Minibinder variants against ribosomal protein bL25

The target is large ribosomal subunit protein bL25 from Alphaproteobacteria.

Target sequence: MDIAMTIPATAKPSAGKTAAKAARKEGLVPAVIYGGAADPEMVAIDPRPIWKGLNERGFFAKVMALDVDGKQMNVLPRDVQFDRVTDQPIHVDFMRVNPDTIVKVRVPVDFVNEADSPGLKRGAVLNVVRHSVEVRCKAGEIPTKFDADLAGLQINDAVKYSMVQVSGNVTPTIVGRDFVIATVTAPSALKRQMMDQAAAAADGDGDAEGGDAEE

Starting binder sequence: SELGRLMRKVRYEYGDPKLYELMKEYARKLRAAKGDKRRRFELMEEFVDESMRLNGRYDFPVTEEFLELVLAE

The predicted pose of the binder on its target:
């Protein structure tokens, strides 16, 4: 099982507004560690590895180690809360994992071989429907990324999940169909679609209490 | 907020600072134009045009969700 980073942490005696405020004054970020066969544990963490990981794709699909006062545990980040003004992390949720823990994660998709797409060469755009795919897998077998090959795609072609190069033993949470990852689409058609949807949303926003589901 | 969560997802999960900055600019403009339906429609069209120019790709679900969230404010 690959560990993406090790985060220094200090155990805190309890959660609370005062304890969290004190940790932030010291330049630390409050966090909770939950899951497994243990009670939730409150910690304060060094934010620098969190910032580094957040500037890379797939932060929430990477298993990490927490070093809590010299004691290490493997965790998966599940949520980060940000300060509205400073855009800094102010709280992190971690889930305890071992290599056999079944988790749901969003694995990022890379689009490759754009230069080999006849449709994109002719001026179509790549309309990305899904930047990532939610999968179930063992925490020890989380893929770093999926590659979606654009070679040979014409205007109006799509990349579907069956066309994606998948590493590891994973199961998408969408079952029963070969769902779309991206399409090669004429720019004018895409703009027309967006403006039609935006106009409908603007009208519905002003008078929403009268609307019912598409009868 | 839901909008803040979406914008941070664009910035930090997708790694798209240009789209993040465009979304921030147009959220401000759309909020300032609240109550002016004609001006809001013009701003939505500008946003769509600008997002289509960014990086040679169009992130349709993100731009759709962004507009829905801003217009709901």
């Amino acid at each position: 099982m690959d560990i993406a980073m090790t985060i220094p942490a200090t155990a805190k005696p309890s959660a609370g507004k005062t304890a969290a405020k004190a940790a932030r004054k010291e330049g630390l970020v409050p966090a909770v560690i939950y899951g497994g066969a243990a009670d939730p544990e409150m910690v304060a963490i060094d934010p620098r590895p969190i910032w580094k990981g957040l500037n890379e794709r797939g932060f929430f699909a990477k298993v990490m180690a927490l070093d809590v006062d010299g004691k290490q545990m493997n965790v998966l980040p599940r949520d980060v809360q940000f300060d509205r003004v400073t855009d800094q992390p102010i709280h992190v949720d971690f889930m305890r994992v071992n290599p056999d823990t079944i988790v749901k994660v969003r694995v990022p998709v890379d689009f490759v071989n754009e230069a080999d797409s006849p449709g994109l060469k002719r001026g179509a755009v790549l309309n990305v429907v899904r930047h990532s795919v939610e999968v179930r897998c063992k925490a020890g077998e989380i893929p770093t990324k999926f590659d979606a090959d654009l070679a040979g795609l014409q205007i109006n072609d799509a990349v579907k999940y069956s066309m994606v190069q998948v590493s590891g033993n994973v199961t998408p949470t969408i079952v029963g169909r070969d769902f779309v990852i991206a399409t090669v689409t004429a720019p004018s058609a895409l703009k027309r679609q967006m403006m039609d949807q935006a106009a409908a949303a603007a009208d519905g926003d002003g008078d929403a209490e009268g609307g019912d589901a598409e009868e | 907020s839901e909008l803040g969560r979406l914008m941070r997802k664009v910035r930090y999960e997708y790694g798209d600072p240009k789209l993040y900055e465009l979304m921030k600019e147009y959220a401000r403009k759309l909020r300032a134009a609240k109550g002016d339906k004609r001006r809001r429609f013009e701003l939505m069209e500008e946003f769509v045009d600008e997002s289509m120019r960014l990086n040679g790709r169009y992130d349709f679900p993100v731009t759709e969700e962004f507009l829905e969230l801003v217009l709901a404010e």

All structures and binding effects here are computed rather than measured, and they could be mistaken.

Under Y58F, predicted binding to the target is far better than for the starting binder. Position 58 lies in the loop between binder helices 3 and 4. Either residue forms backbone hydrogen bonds with target L126 and V128 and rests against target L190 and M194. The edit removes only a hydroxyl, which probably suits these nonpolar neighbors poorly. Binder M52, R57 and T63 also gain contacts, and this mutant becomes the reference.

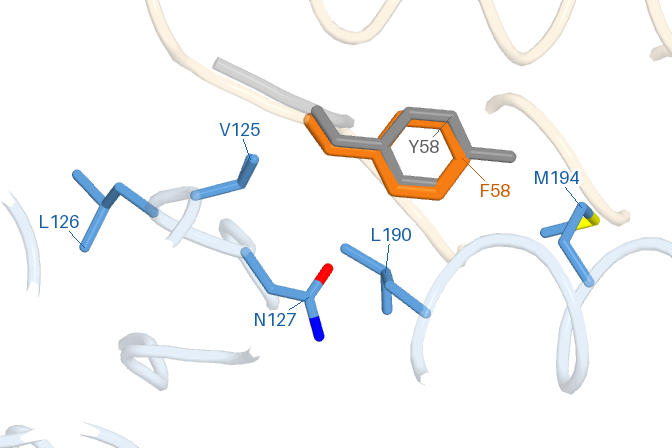
Y58F beside target L126, L190 and M194, with the old side chain in gray, the new one in orange and target residues in blue. Here and below, any dashes link polar atoms that lie close in one sampled model; a bond that most other predictions lack is treated as absent in the text.

Scoring of Y12V with F41W places predicted binding about level with the reference. In helix 1, the smaller valine keeps target L54, gives up target F82 and meets target N55. In helix 3, tryptophan keeps target M195 and adds target A199. The pose shifts, and binder E45 loses its salt bridge to target K191. Gains and losses may cancel, and neither edit is kept.

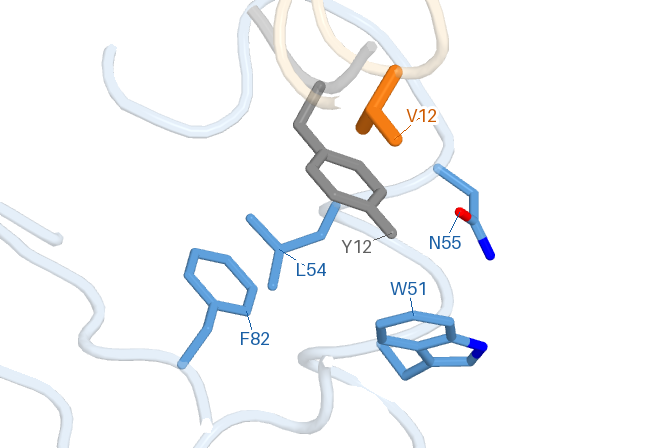
Y12V with target W51, L54, N55 and F82.

For E13S, the model expects binding to fall. The glutamate in helix 1 forms a salt bridge with target R106, whereas the short, neutral serine finds no lasting partner. Losing that charge pair is a plausible cause, although binder F60 also loses a backbone hydrogen bond to target N127. The reference keeps E13.

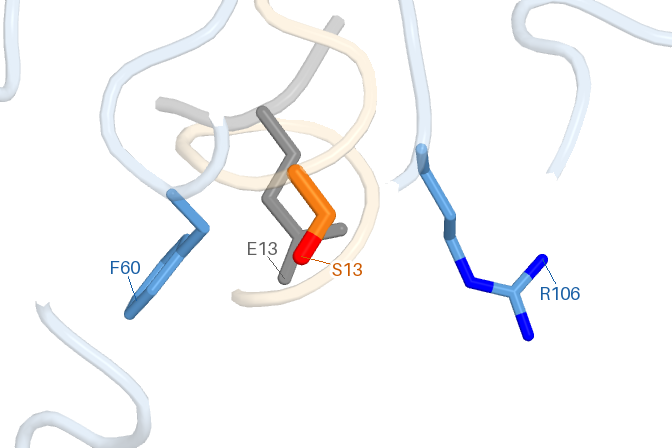
E13S with target F60 and R106.

Under V48Q and D49W, modelled binding is far worse. In the reference, these helix 3 residues work side by side: V48 lies against target K191, M194 and M195, and D49 pairs with the charge of that lysine. The mutant cannot be placed reliably, so its contacts are unknown. A polar group among methionines or a bulky ring replacing the acid could each be responsible. Both edits are dropped.

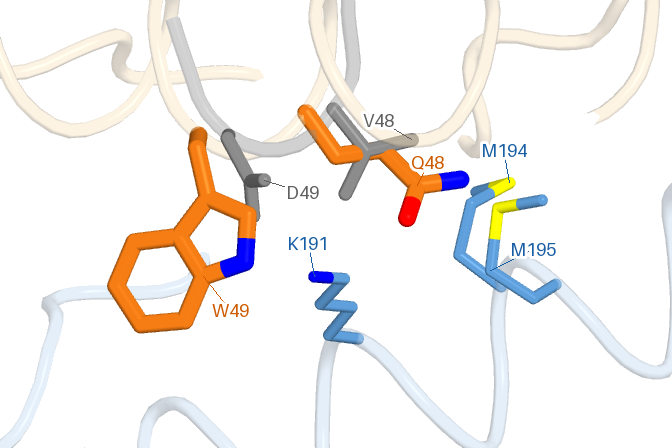
V48Q and D49W laid onto the reference pose, near target K191, M194 and M195.

Scoring of Y12F with Y14V puts predicted binding above the reference. In helix 1, F12 retains target L54 and F82 and adds target W51, a nonpolar patch that should suit a plain aromatic ring. V14 touches target H131, as the tyrosine does, and gains a backbone hydrogen bond to target R57. Neither edit can be credited alone, and both pass into the new reference.

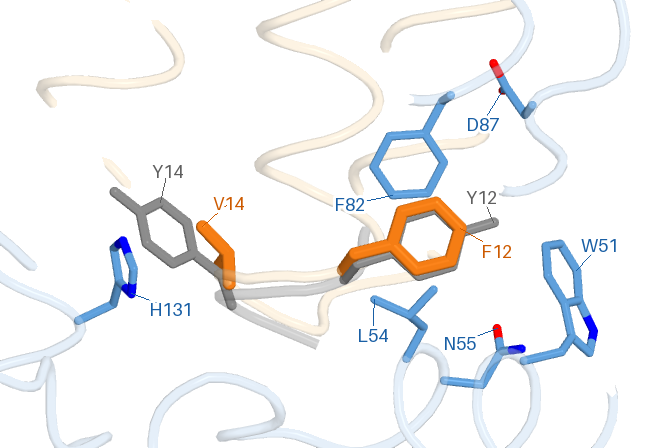
Y12F and Y14V with target W51, L54, F82 and H131.

For V14H with M44Y, the model expects binding to hold about steady. H14 stays against target H131 but lacks the hydrogen bond to target R57. In helix 3, Y44 covers target M194 and A198 as well as M195, the methionine's one partner, while binder E64 loses target M194. The wider coverage comes with no clear net gain, so the reference stands.

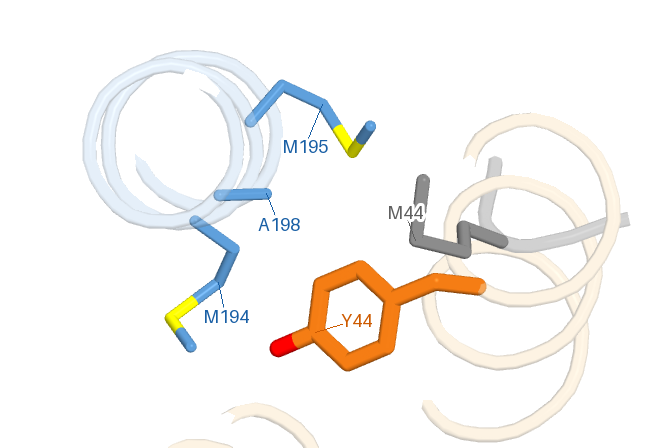
M44Y with target M194, M195 and A198.

Under Y20W, F58M, D59P and A72G, computed binding is far worse, and no dependable pose emerges. In the reference, Y20 in helix 2 hydrogen-bonds to target D87, F58 sits against target L190 and M194, D59 only grazes the target, and A72 has no stable contact. Proline might distort the loop where it pairs with the target backbone, but the lost hydroxyl at 20 or ring at 58 could matter as much. None is kept.

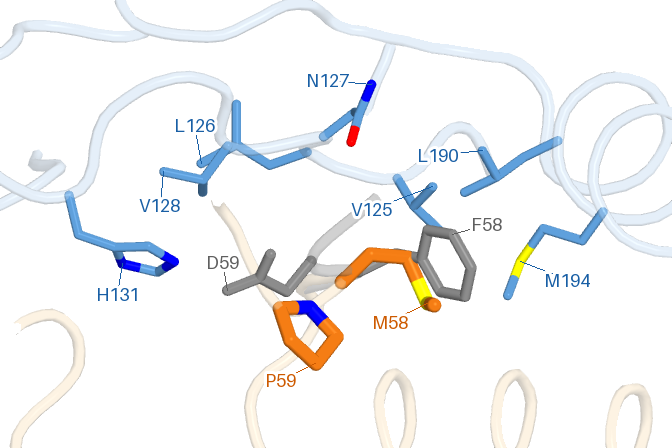
F58M and D59P with target L126, V128, H131, L190 and M194.

Scoring of F41R with P61E leaves predicted binding far below the reference. F41 normally leans on target M195, and P61, near the start of helix 4, on target V129. Both edits put a charge against a nonpolar partner, which may explain the result, though the mutant's placement is too uncertain to show it. The reference is unchanged.

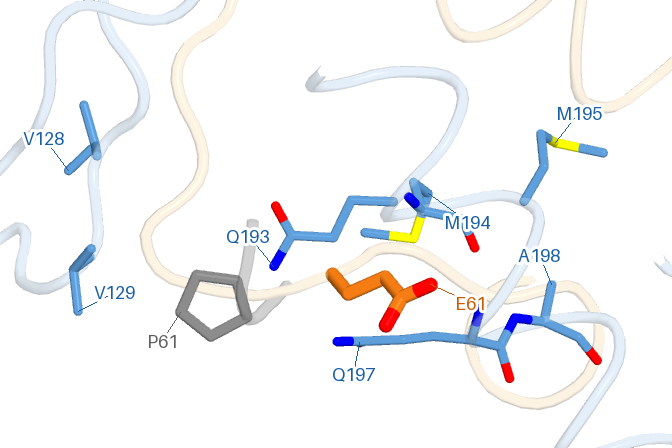
P61E laid onto the reference pose, near target V128, V129 and M194.

For F58Y, the model expects binding to weaken. The restored tyrosine keeps the backbone bonds to target L126 and V128 and the packing against target L190 and M194. However, binder T63 and L67 lose target M194, and binder F60 loses its packing against target N127. Single edits in both directions now favor phenylalanine, suggesting that the hydroxyl disturbs the fit of neighboring helix 4. F58 stays.

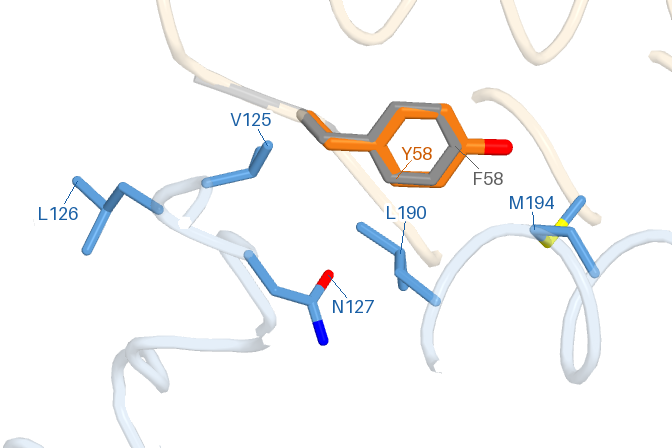
F58Y with target L126, N127, L190 and M194.

Under K37Y and P61V, predicted binding is far worse, with no trustworthy placement on the target. K37 in helix 3 has no regular contact in the reference, while P61 touches target V129. Valine is nonpolar, so charge cannot be the common explanation for both mutants at 61. Proline's rigid backbone may help set the start of helix 4, although each mutant carries a second edit. Neither edit is retained.

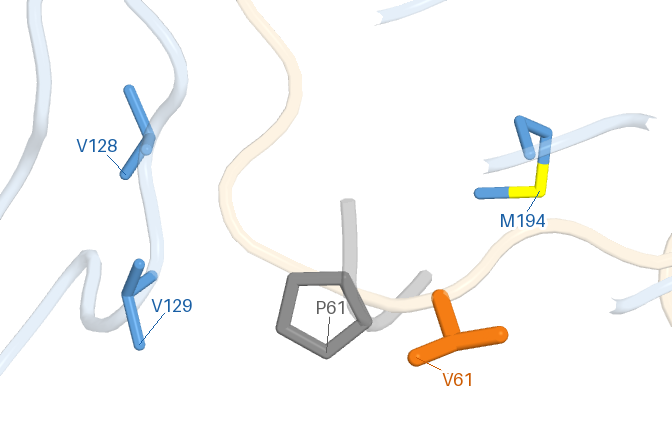
P61V laid onto the reference pose, near target V128, V129 and M194.

Scoring of R8K, D49S, F58Y and L71F ranks the mutant far below the reference in predicted binding. The pose moves, and position 8 in helix 1 trades target F82 and D87 for a salt bridge with target D79. S49 loses the charge pair with target K191, Y58 loses the backbone bonds to target L126 and V128, and F71 lacks even the leucine's faint contact. Several anchors go at once, so the loss cannot be assigned to one edit. All are discarded.

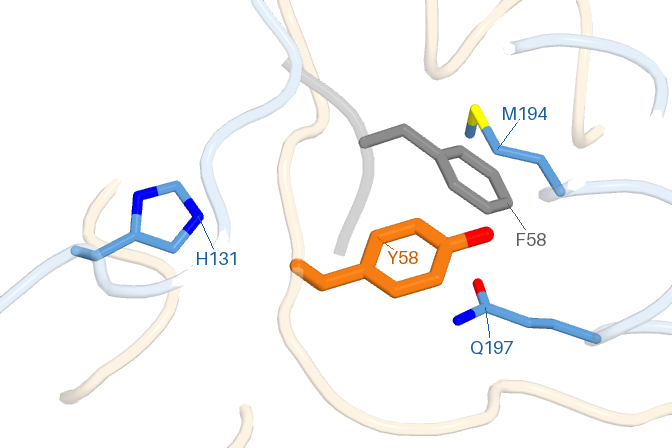
F58Y with the old binder laid onto the new pose, near target H131, M194 and Q197.

For V14L, G56Y, T63L and E64M, the model expects binding to drop. In the loop, Y56 adds a hydrogen bond to the backbone of target F111 and packing against target E114, L120, L126 and L150. In helix 4, L63 and M64 keep target M194, with M64 also reaching target Q197 and A198. Against this, L14 loses the bond to target R57, binder R57 its salt bridge to target E114, and binder F60 its backbone bond to target V128. These polar links may be worth more than the added packing. The reference stays.

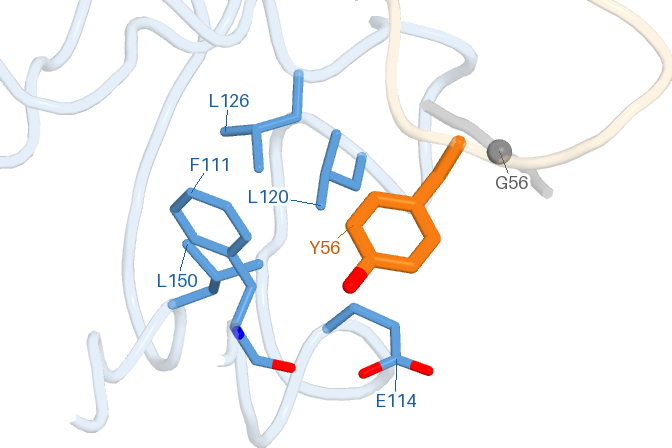
G56Y with target F111, E114, L120, L126 and L150.

Under E13H, M52L, P61W and T63Q, modelled binding is far worse. H13 settles against target F60, Q63 keeps target M194, and L52 in helix 3 preserves the methionine's contacts with target V125, P187, L190 and K191. W61, however, loses target V129, and adjacent binder F60 loses its backbone bond to target V128. This again points toward the proline without isolating it, and no edit is adopted.

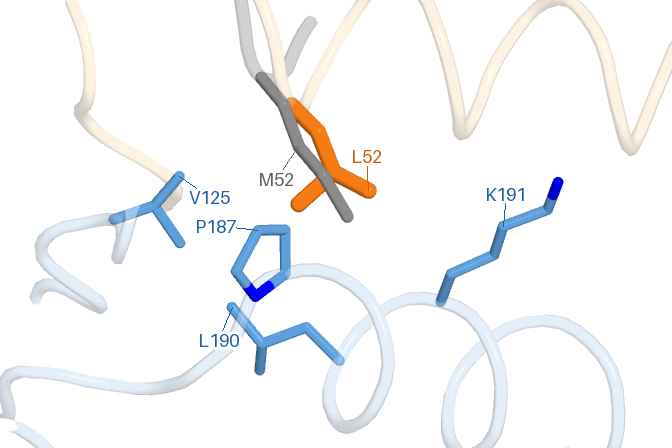
M52L with target V125, P187, L190 and K191.

Scoring of L22I, F41R, M52L and L69K sets predicted binding far below the reference, without a reliable pose. L22 in helix 2 and L69 in helix 4 have no steady target partners, so any effect there may act through the binder's fold. F41R again replaces the ring beside target M195 with a charge, and M52L puts a branched side chain near target L190. The cause is unresolved, and the reference stands.

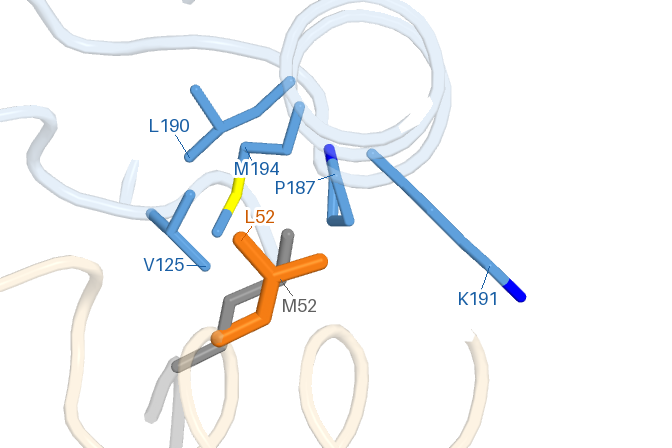
M52L with target V125, P187, L190, K191 and M194.

For V14Y, E45A, E64L and L67F, the model expects binding to rise. In helix 4, L64 and F67 both keep target M194 and add target Q197 and A198, respectively. Y14 has the same partners as the valine, target R57 and H131, while binder D59 regains a hydrogen bond to that histidine. A45 in helix 3 gives up target K191, salt bridge included, but keeps target M195. Broader nonpolar cover of the target helix may explain the gain, though no edit is isolated. All four are carried forward.

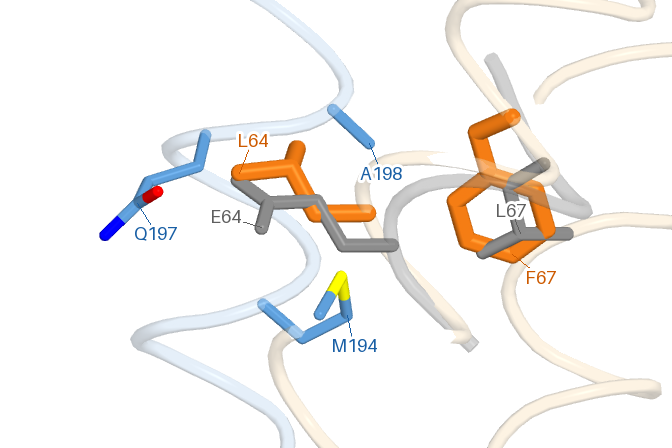
E64L and L67F with target M194, Q197 and A198.

This mutant is the best design overall, with predicted binding far better than the start and a confidently modelled interface. Its net edits are Y12F, E45A, Y58F, E64L and L67F.

Final binder sequence: SELGRLMRKVRFEYGDPKLYELMKEYARKLRAAKGDKRRRFELMAEFVDESMRLNGRFDFPVTLEFFELVLAE

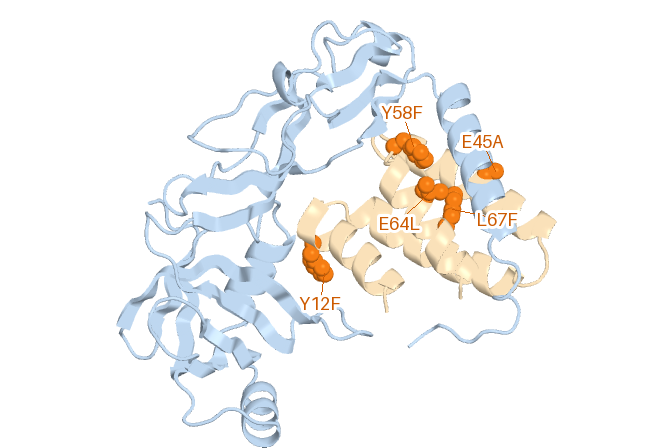
The whole final complex, with the target in pale blue, the binder in pale orange and side chains that differ from the start as orange spheres.

The predictions favor a binder whose loop pairs backbone to backbone with target L126 and V128 and carries phenylalanine rather than tyrosine at 58, the best-supported preference here. They also favor largely nonpolar cover for the target helix around L190, M194 and M195, supplied by binder F41, M44, V48, M52, F60, L64 and F67. Binder F12 suits the patch of target W51, L54 and F82, though that evidence comes from combined edits, and position 14 appears to accept tyrosine, valine or histidine.

Around this core, the favored design keeps salt bridges from binder R8 and R11 to target D87, binder E13 to target R106, binder D49 to target K191 and binder R57 to target E114. Only E13 is tested alone, and its bridge is not present in every reference. The bridge from binder E45 appears dispensable. The predictions argue against serine at 13 and, less directly, against replacing P61 or D49, putting charge at 41 or a polar group at 48, and adding bulk at the expense of the backbone bonds in and beside the loop.